# Mutational analysis of a nanobody designed against TsaE

The target was the bacterial tRNA threonylcarbamoyladenosine biosynthesis protein TsaE.

Target sequence: MRYRLRKRTESPQETQKFGEELAPGLGPGTVVAFFGELGSGKTCLIQGICRGLGVVEPVTSPAFVIINEYQGRLPVYHFDLYRIKSLFELYELGCEEYFYGSGVCLIEWAEKAGDLLPEDSLRVSLRRLAENVREIAVNGNVDIGPYTA

Starting nanobody, numbered sequentially along the chain: DVQLVESGGGLVQPGGSLRLSCAASGFTISSYNMSWFRQAPGKEREFIGAILRIGGETYYAVSEKGRFTISRDNSKNTLYLQMNSLRPEDTAVYYCAATKNLNRLGSTRIYAYWGQGTLVTVSS

Predicted complex (target, then binder):
Amino acid sequence: MRYRLRKRTESPQETQKFGEELAPGLGPGTVVAFFGELGSGKTCLIQGICRGLGVVEPVTSPAFVIINEYQGRLPVYHFDLYRIKSLFELYELGCEEYFYGSGVCLIEWAEKAGDLLPEDSLRVSLRRLAENVREIAVNGNVDIGPYTA
Amino acid sequence: DVQLVESGGGLVQPGGSLRLSCAASGFTISSYNMSWFRQAPGKEREFIGAILRIGGETYYAVSEKGRFTISRDNSKNTLYLQMNSLRPEDTAVYYCAATKNLNRLGSTRIYAYWGQGTLVTVSS
């Protein structure tokens, strides 16, 4: 069972600010799955989230790695699955240690994770409405999935 | 000092209505997701619903099927639960709780603040 909230942003700065607003809600072991077409603002929103989590390094797209690791108030694991060839490749990278660990996972192109994606992942969809306008939908869980203490 | 204090509980007949209040002090309720839970004798705490800090939208456990309404009055820093068409199985201690977390709103473990509860008894 899920809840849904929607936000319309009218600039990259507003998208990053919304990411900062989401960050306090991301506790230990949170997995956030991002969905949306290329150019929909996923990385922009993630940059805002990381800033809100206290990450001070530049947050960039993973050109050569699938996983970038940062440290904010919690460990932050930024996945970009665009180039993943198979679920087996993702599994072999140790995704279970990340997804079921105590940090925060931010996963771009999360549809590529298939059944490896935790059922209780927070789901964020982005849609480009105009050049600088985005619709961002956050689908969170109400029902208790398996949780760690 | 953070405090949540529920009130408005009592004895009500089946089919009746009751409004619970949750007065907050020491923090601003609009900065948190505010939730209602209940605990019947011998049972675990059960999520009823929440009002979200982002957007102010409400969400309810499916089992309530539109009988309960959550609202808040930010000027009074108070959360409300309006309960209609009450049934004997609604007998429980009702708690309000606060969290900033966006996920697993039904899990009691994510809530930083809890009230002490107010008893609602539905009986003839």

All structures and effects on binding were computed predictions rather than measurements.

## Y59V

Y59V replaced binder Tyr59 in CDR2, which lay against target Met1, Arg2, Tyr3 and Val142 and hydrogen-bonded to the Arg2 backbone. Predicted binding was greatly enhanced, and this variant became the reference for the next comparison. Val59 touched only target Tyr3, while binder Leu52 gained contact with target Leu5. The smaller side chain may have let CDR2 settle more favorably.

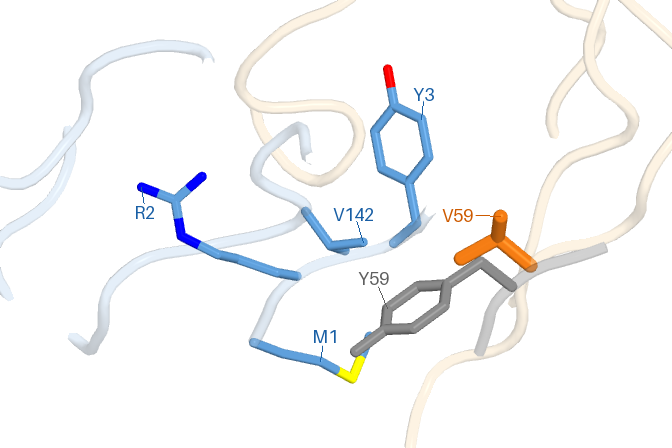
Y59V, with the old side chain gray, the new one orange, and target Met1, Arg2, Tyr3 and Val142 blue. Dashes in these pictures mark polar contacts in a single prediction; a bond that most other predictions lack is treated as absent in the text.

## R53Y

Binder Arg53 in CDR2 hydrogen-bonded to the backbone of target Glu21. The R53Y variant improved predicted binding and became the reference. Tyr53 bonded to the backbone of target Glu21, Leu22 and Gly25 and rested against Gly25. Its rigid ring probably positioned the hydroxyl among the exposed backbone groups at this helix end.

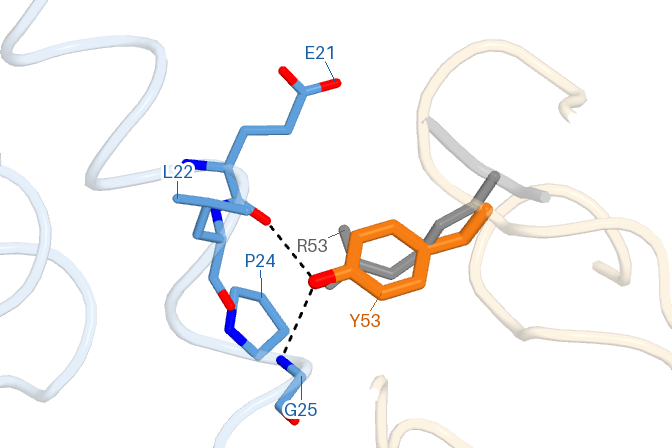
R53Y beside target Glu21, Leu22, Pro24 and Gly25.

## R109V

Binder Arg109 in CDR3 had no persistent target contact in the reference. Once R109V was introduced, the nanobody was predicted to bind about as tightly as before, and the mutation was not kept. Valine likewise found no partner, consistent with a position that contributed little at this stage.

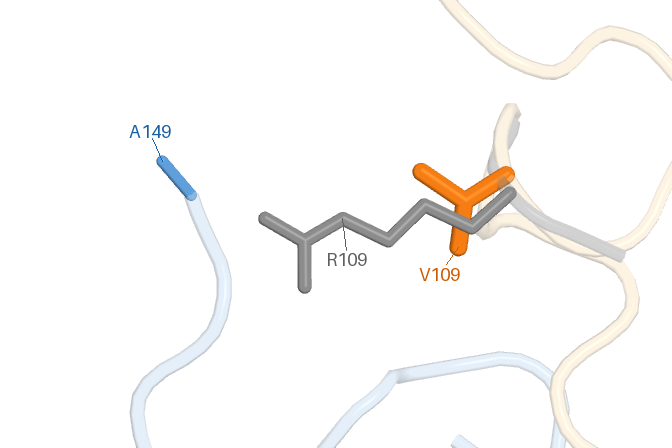
R109V shown with target Ala149.

## L105Y and R109N

Binder Leu105 in CDR3 touched target Tyr3 and Val142 and shared a backbone hydrogen bond with Asn141, whereas binder Arg109 was unengaged. After L105Y and R109N, the nanobody showed a large loss in predicted affinity, and the reference stood.

Tyr105 kept the packing but lost the backbone bond, and binder Asn103 also lost a hydrogen bond to target Asn141. Binder Asn109 made no lasting contact. The bulkier tyrosine plausibly displaced the loop, although neither mutation was tested alone.

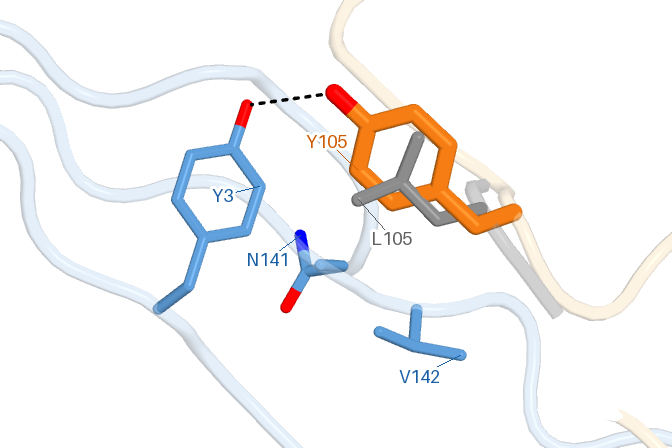
L105Y beside target Tyr3, Asn141 and Val142.

## G55L and R104G

G55L altered a CDR2 glycine with no stable partner. R104G replaced a CDR3 arginine that formed a salt bridge with target Asp120, touched Ile144 and paired with the Asn141 backbone. In the double mutant, predicted binding was enhanced, and both mutations were carried forward.

Leu55 reached target Lys7 and Phe18, while Gly104 retained only the backbone bond. Binder Leu105 and Arg109 gained hydrogen bonds to the backbone of target Val142 and Gly145, respectively. Added hydrophobic burial, a more pliable CDR3, or both may have outweighed the lost salt bridge.

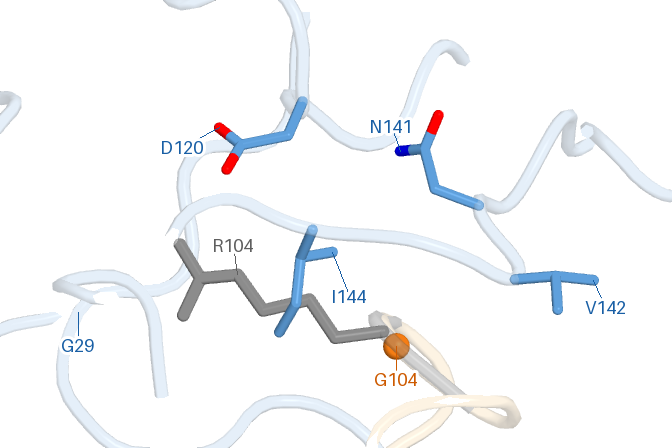
R104G with target Asp120, Asn141, Val142 and Ile144.

## L55V

L55V shortened the binder leucine lying against target Lys7 and Phe18. The variant reduced predicted binding relative to the reference and was set aside. Val55 only grazed target Leu5, Arg6, Lys7 and Phe18, suggesting that leucine's extra reach was needed to cover this patch.

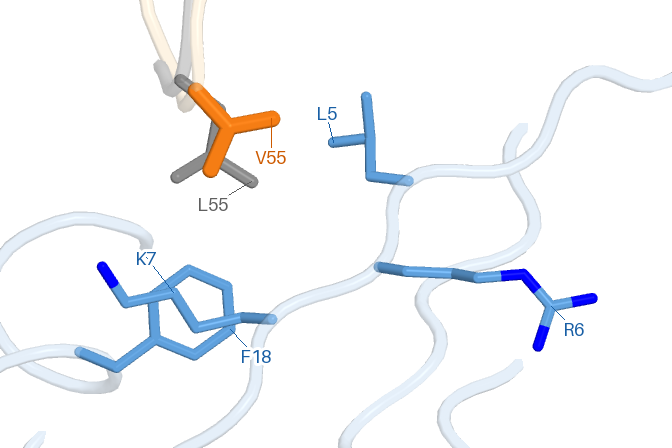
L55V beside target Leu5, Arg6, Lys7 and Phe18.

## Y53K and N103G

Binder Tyr53 hydrogen-bonded to the target helix end. Binder Asn103 in CDR3 touched target Leu122 and bonded to the Asp120 backbone and to both the backbone and side chain of Asn141. Once Y53K and N103G were introduced, the nanobody became a far weaker predicted binder, and the pair was dropped.

The complex could not be modelled reliably, so no new contacts could be assigned. Removing polar anchors from both loops at once was a plausible cause.

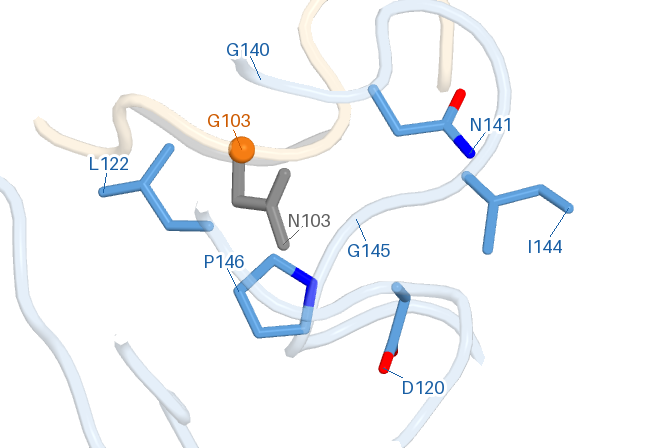
N103G with target Asp120, Leu122 and Asn141.

## K100V

Binder Lys100 in CDR3 only brushed target Pro24 and Gly25. After K100V, predicted affinity was about level with the reference, which was retained. Val100 skimmed the same residues, suggesting that neither side chain contributed much at this edge of the interface.

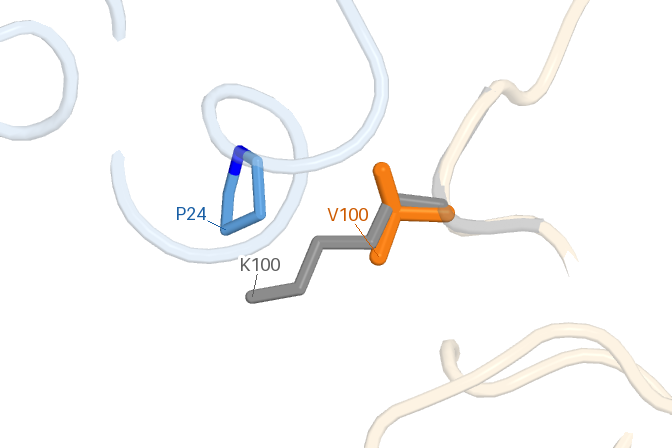
K100V near target Pro24.

## Y53I and K100Y

Y53I replaced the binder tyrosine bonded to target Glu21, Leu22 and Gly25, and K100Y replaced the lysine near target Pro24. Predicted binding was sharply diminished in this mutant, and neither change was kept.

Ile53 had no consistent contact, while Tyr100 met target Gly27. Binder Asn103 and Leu105 each lost a hydrogen bond to target Asn141. Losing the helix anchor probably mattered, though the added bulk at position 100 may also have disturbed CDR3.

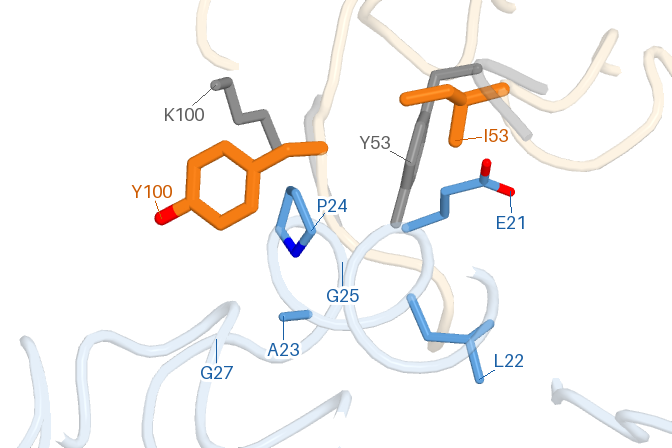
Y53I and K100Y with target Glu21 to Gly25 and Gly27.

## Y53F and E57D

Y53F removed the hydroxyl through which binder Tyr53 bonded to the target helix, and E57D shortened a CDR2 glutamate touching target Leu5. The variant reduced predicted binding, leaving the reference unchanged.

Phe53 still lay against target Pro24 and Gly25 but made no hydrogen bonds, and Asp57 still touched target Leu5. This pointed to the missing hydroxyl, without excluding an effect of E57D.

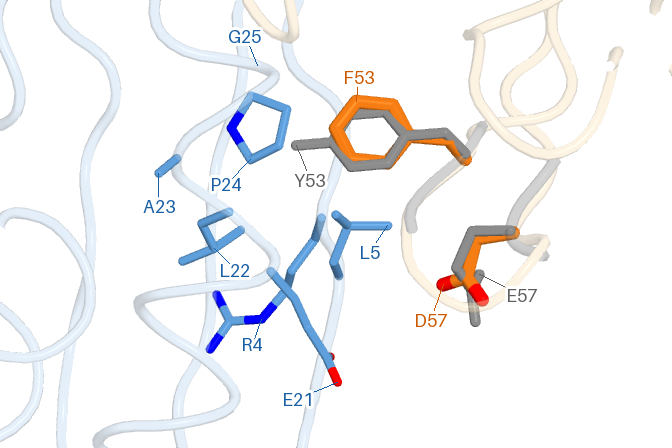
Y53F and E57D with target Leu5 and Glu21 to Gly25.

## G106W

Binder Gly106 in CDR3 shared a backbone hydrogen bond with target Val142. With G106W, the nanobody became a much weaker predicted binder, and glycine was retained. Trp106 reached target Tyr147, but its backbone bond disappeared, as did those from binder Leu105 to target Asn141 and Val142. This close backbone pairing apparently could not accommodate so large a side chain.

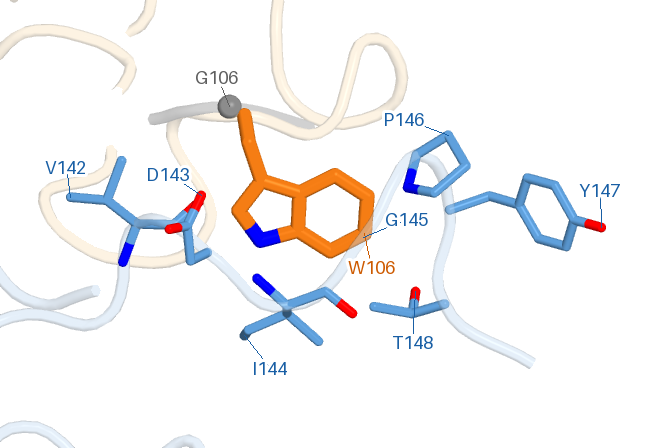
G106W beside target Val142 to Thr148.

## L102P and R109F

In CDR3, the backbone of binder Leu102 hydrogen-bonded to target Tyr3 and Gly25. Binder Arg109 now bonded to the backbone of target Gly145 and Thr148 and touched Pro146. After L102P and R109F, predicted affinity fell far below the reference, and both were discarded.

No dependable binding geometry emerged. Proline lacks an amide hydrogen and restricts the backbone, so it may have disrupted the loop, but its effect could not be separated from the loss of arginine.

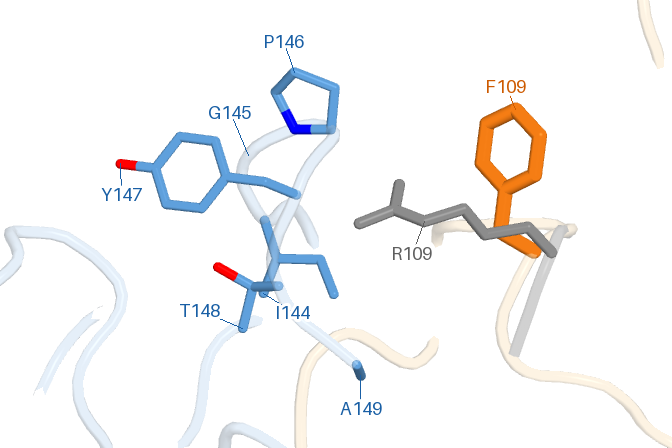
R109F, laid onto the reference's pose, with target Ile144 to Ala149.

## L102F

L102F enlarged the binder leucine that rested on target Gly25 and bonded through its backbone to Gly25 and Tyr3. The mutant's predicted binding was diminished, and leucine stayed.

Phe102 packed more widely, against target Leu22, Gly25, Leu26 and Leu122, but lost the Gly25 hydrogen bond. Binder Asn103 and Leu105 each lost a bond to target Asn141. The ring seemed to gain its packing at the expense of loop alignment.

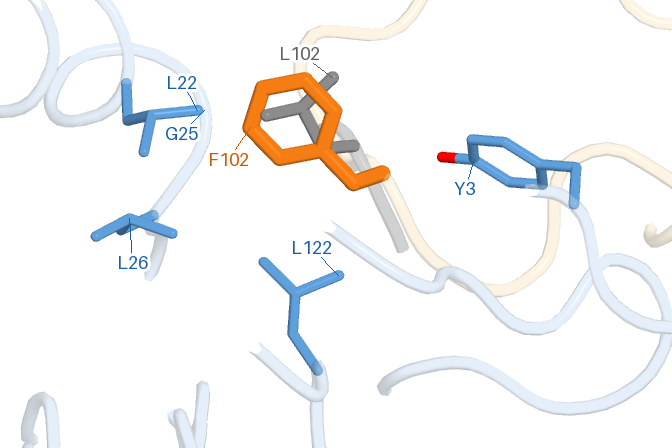
L102F among target Tyr3, Leu22, Gly25, Leu26 and Leu122.

## N103Y

N103Y replaced the binder asparagine that bonded to target Asp120 and Asn141 and touched Leu122. The variant lowered predicted binding and was not adopted.

Tyr103 hydrogen-bonded to target Thr30 and contacted Leu122 and Pro146. The original bonds were lost, along with the pairing of binder Leu105 with target Asn141 and Val142. A compact amide, able to donate and accept hydrogen bonds, probably suited this site better.

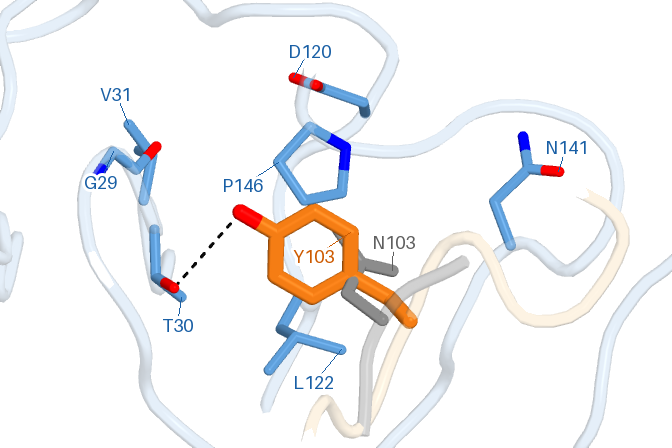
N103Y with target Thr30, Asp120, Leu122, Asn141 and Pro146.

## Y53M and R109F

Binder Tyr53 bonded to the backbone of the target helix, and binder Arg109 to that of target Gly145 and Thr148. Once Y53M and R109F were introduced, the nanobody was predicted to bind more weakly, so the reference remained.

Met53 touched only target Pro24, and Phe109 had no regular partner. Neither side chain could donate a hydrogen bond, so either mutation might have contributed.

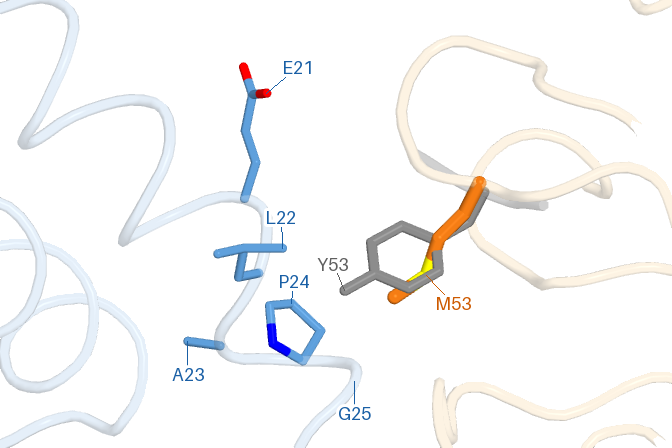
Y53M beside target Glu21 to Gly25.

## L55T and N101M

Binder Leu55 covered target Lys7 and Phe18, while binder Asn101 in CDR3 lightly touched target Gly25 and Gly27. After L55T and N101M, the nanobody showed a loss in predicted affinity, and the pair was not kept.

Thr55 contacted target Leu5 instead, and Met101 lay along target Gly25, Leu26 and Gly27. As with valine, shorter reach at position 55 was a likely cause, although methionine's effect was not isolated.

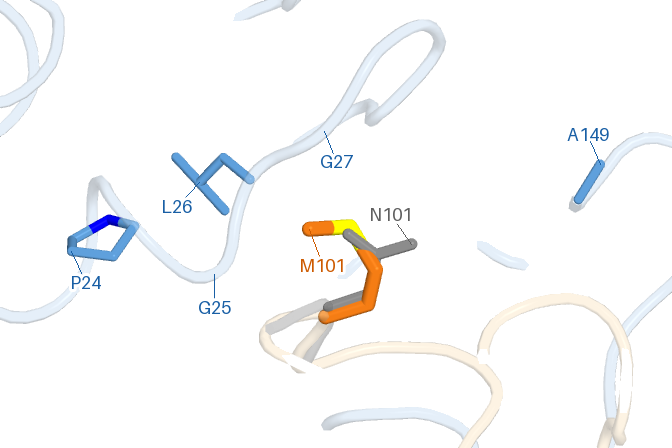
N101M with target Pro24 to Gly27 and Ala149.

## The resulting design

The best design carried R53Y, G55L, Y59V and R104G. Its interface was modelled confidently, and its predicted binding was far better than that of the starting nanobody.

Final sequence: DVQLVESGGGLVQPGGSLRLSCAASGFTISSYNMSWFRQAPGKEREFIGAILYILGETVYAVSEKGRFTISRDNSKNTLYLQMNSLRPEDTAVYYCAATKNLNGLGSTRIYAYWGQGTLVTVSS

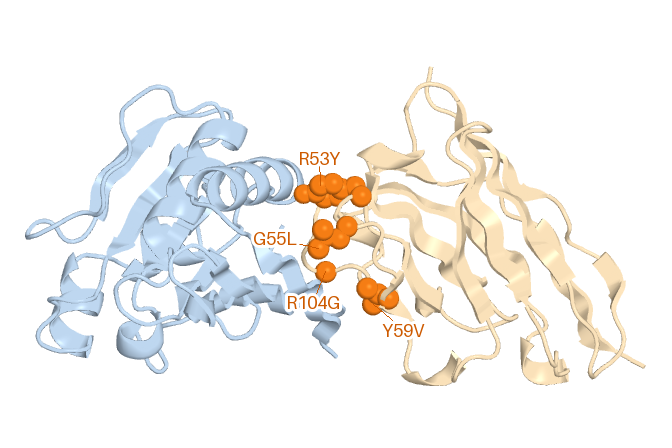
The final complex, with the target pale blue, the binder pale orange and the mutated side chains as orange spheres.

In CDR2, the predictions favored tyrosine at 53 to hydrogen-bond to the target helix end, leucine at 55 to reach target Lys7 and Phe18, and compact valine over tyrosine at 59, beside target Tyr3. Every variant that replaced binder Tyr53 or shortened Leu55 fared worse, though most also carried a second mutation.

In CDR3, they favored preserving backbone hydrogen bonds: leucine at 102 against target Gly25, a small amide at 103, and binder Gly104, Leu105 and Gly106 paired with target Asn141 and Val142. Binder positions 100 and 109 tolerated valine, the latter tested only while its arginine was unengaged. The predictions argued against aromatic residues at 102, 103, 106 and probably 105, where added bulk repeatedly came at the cost of the loop's hydrogen bonds to TsaE.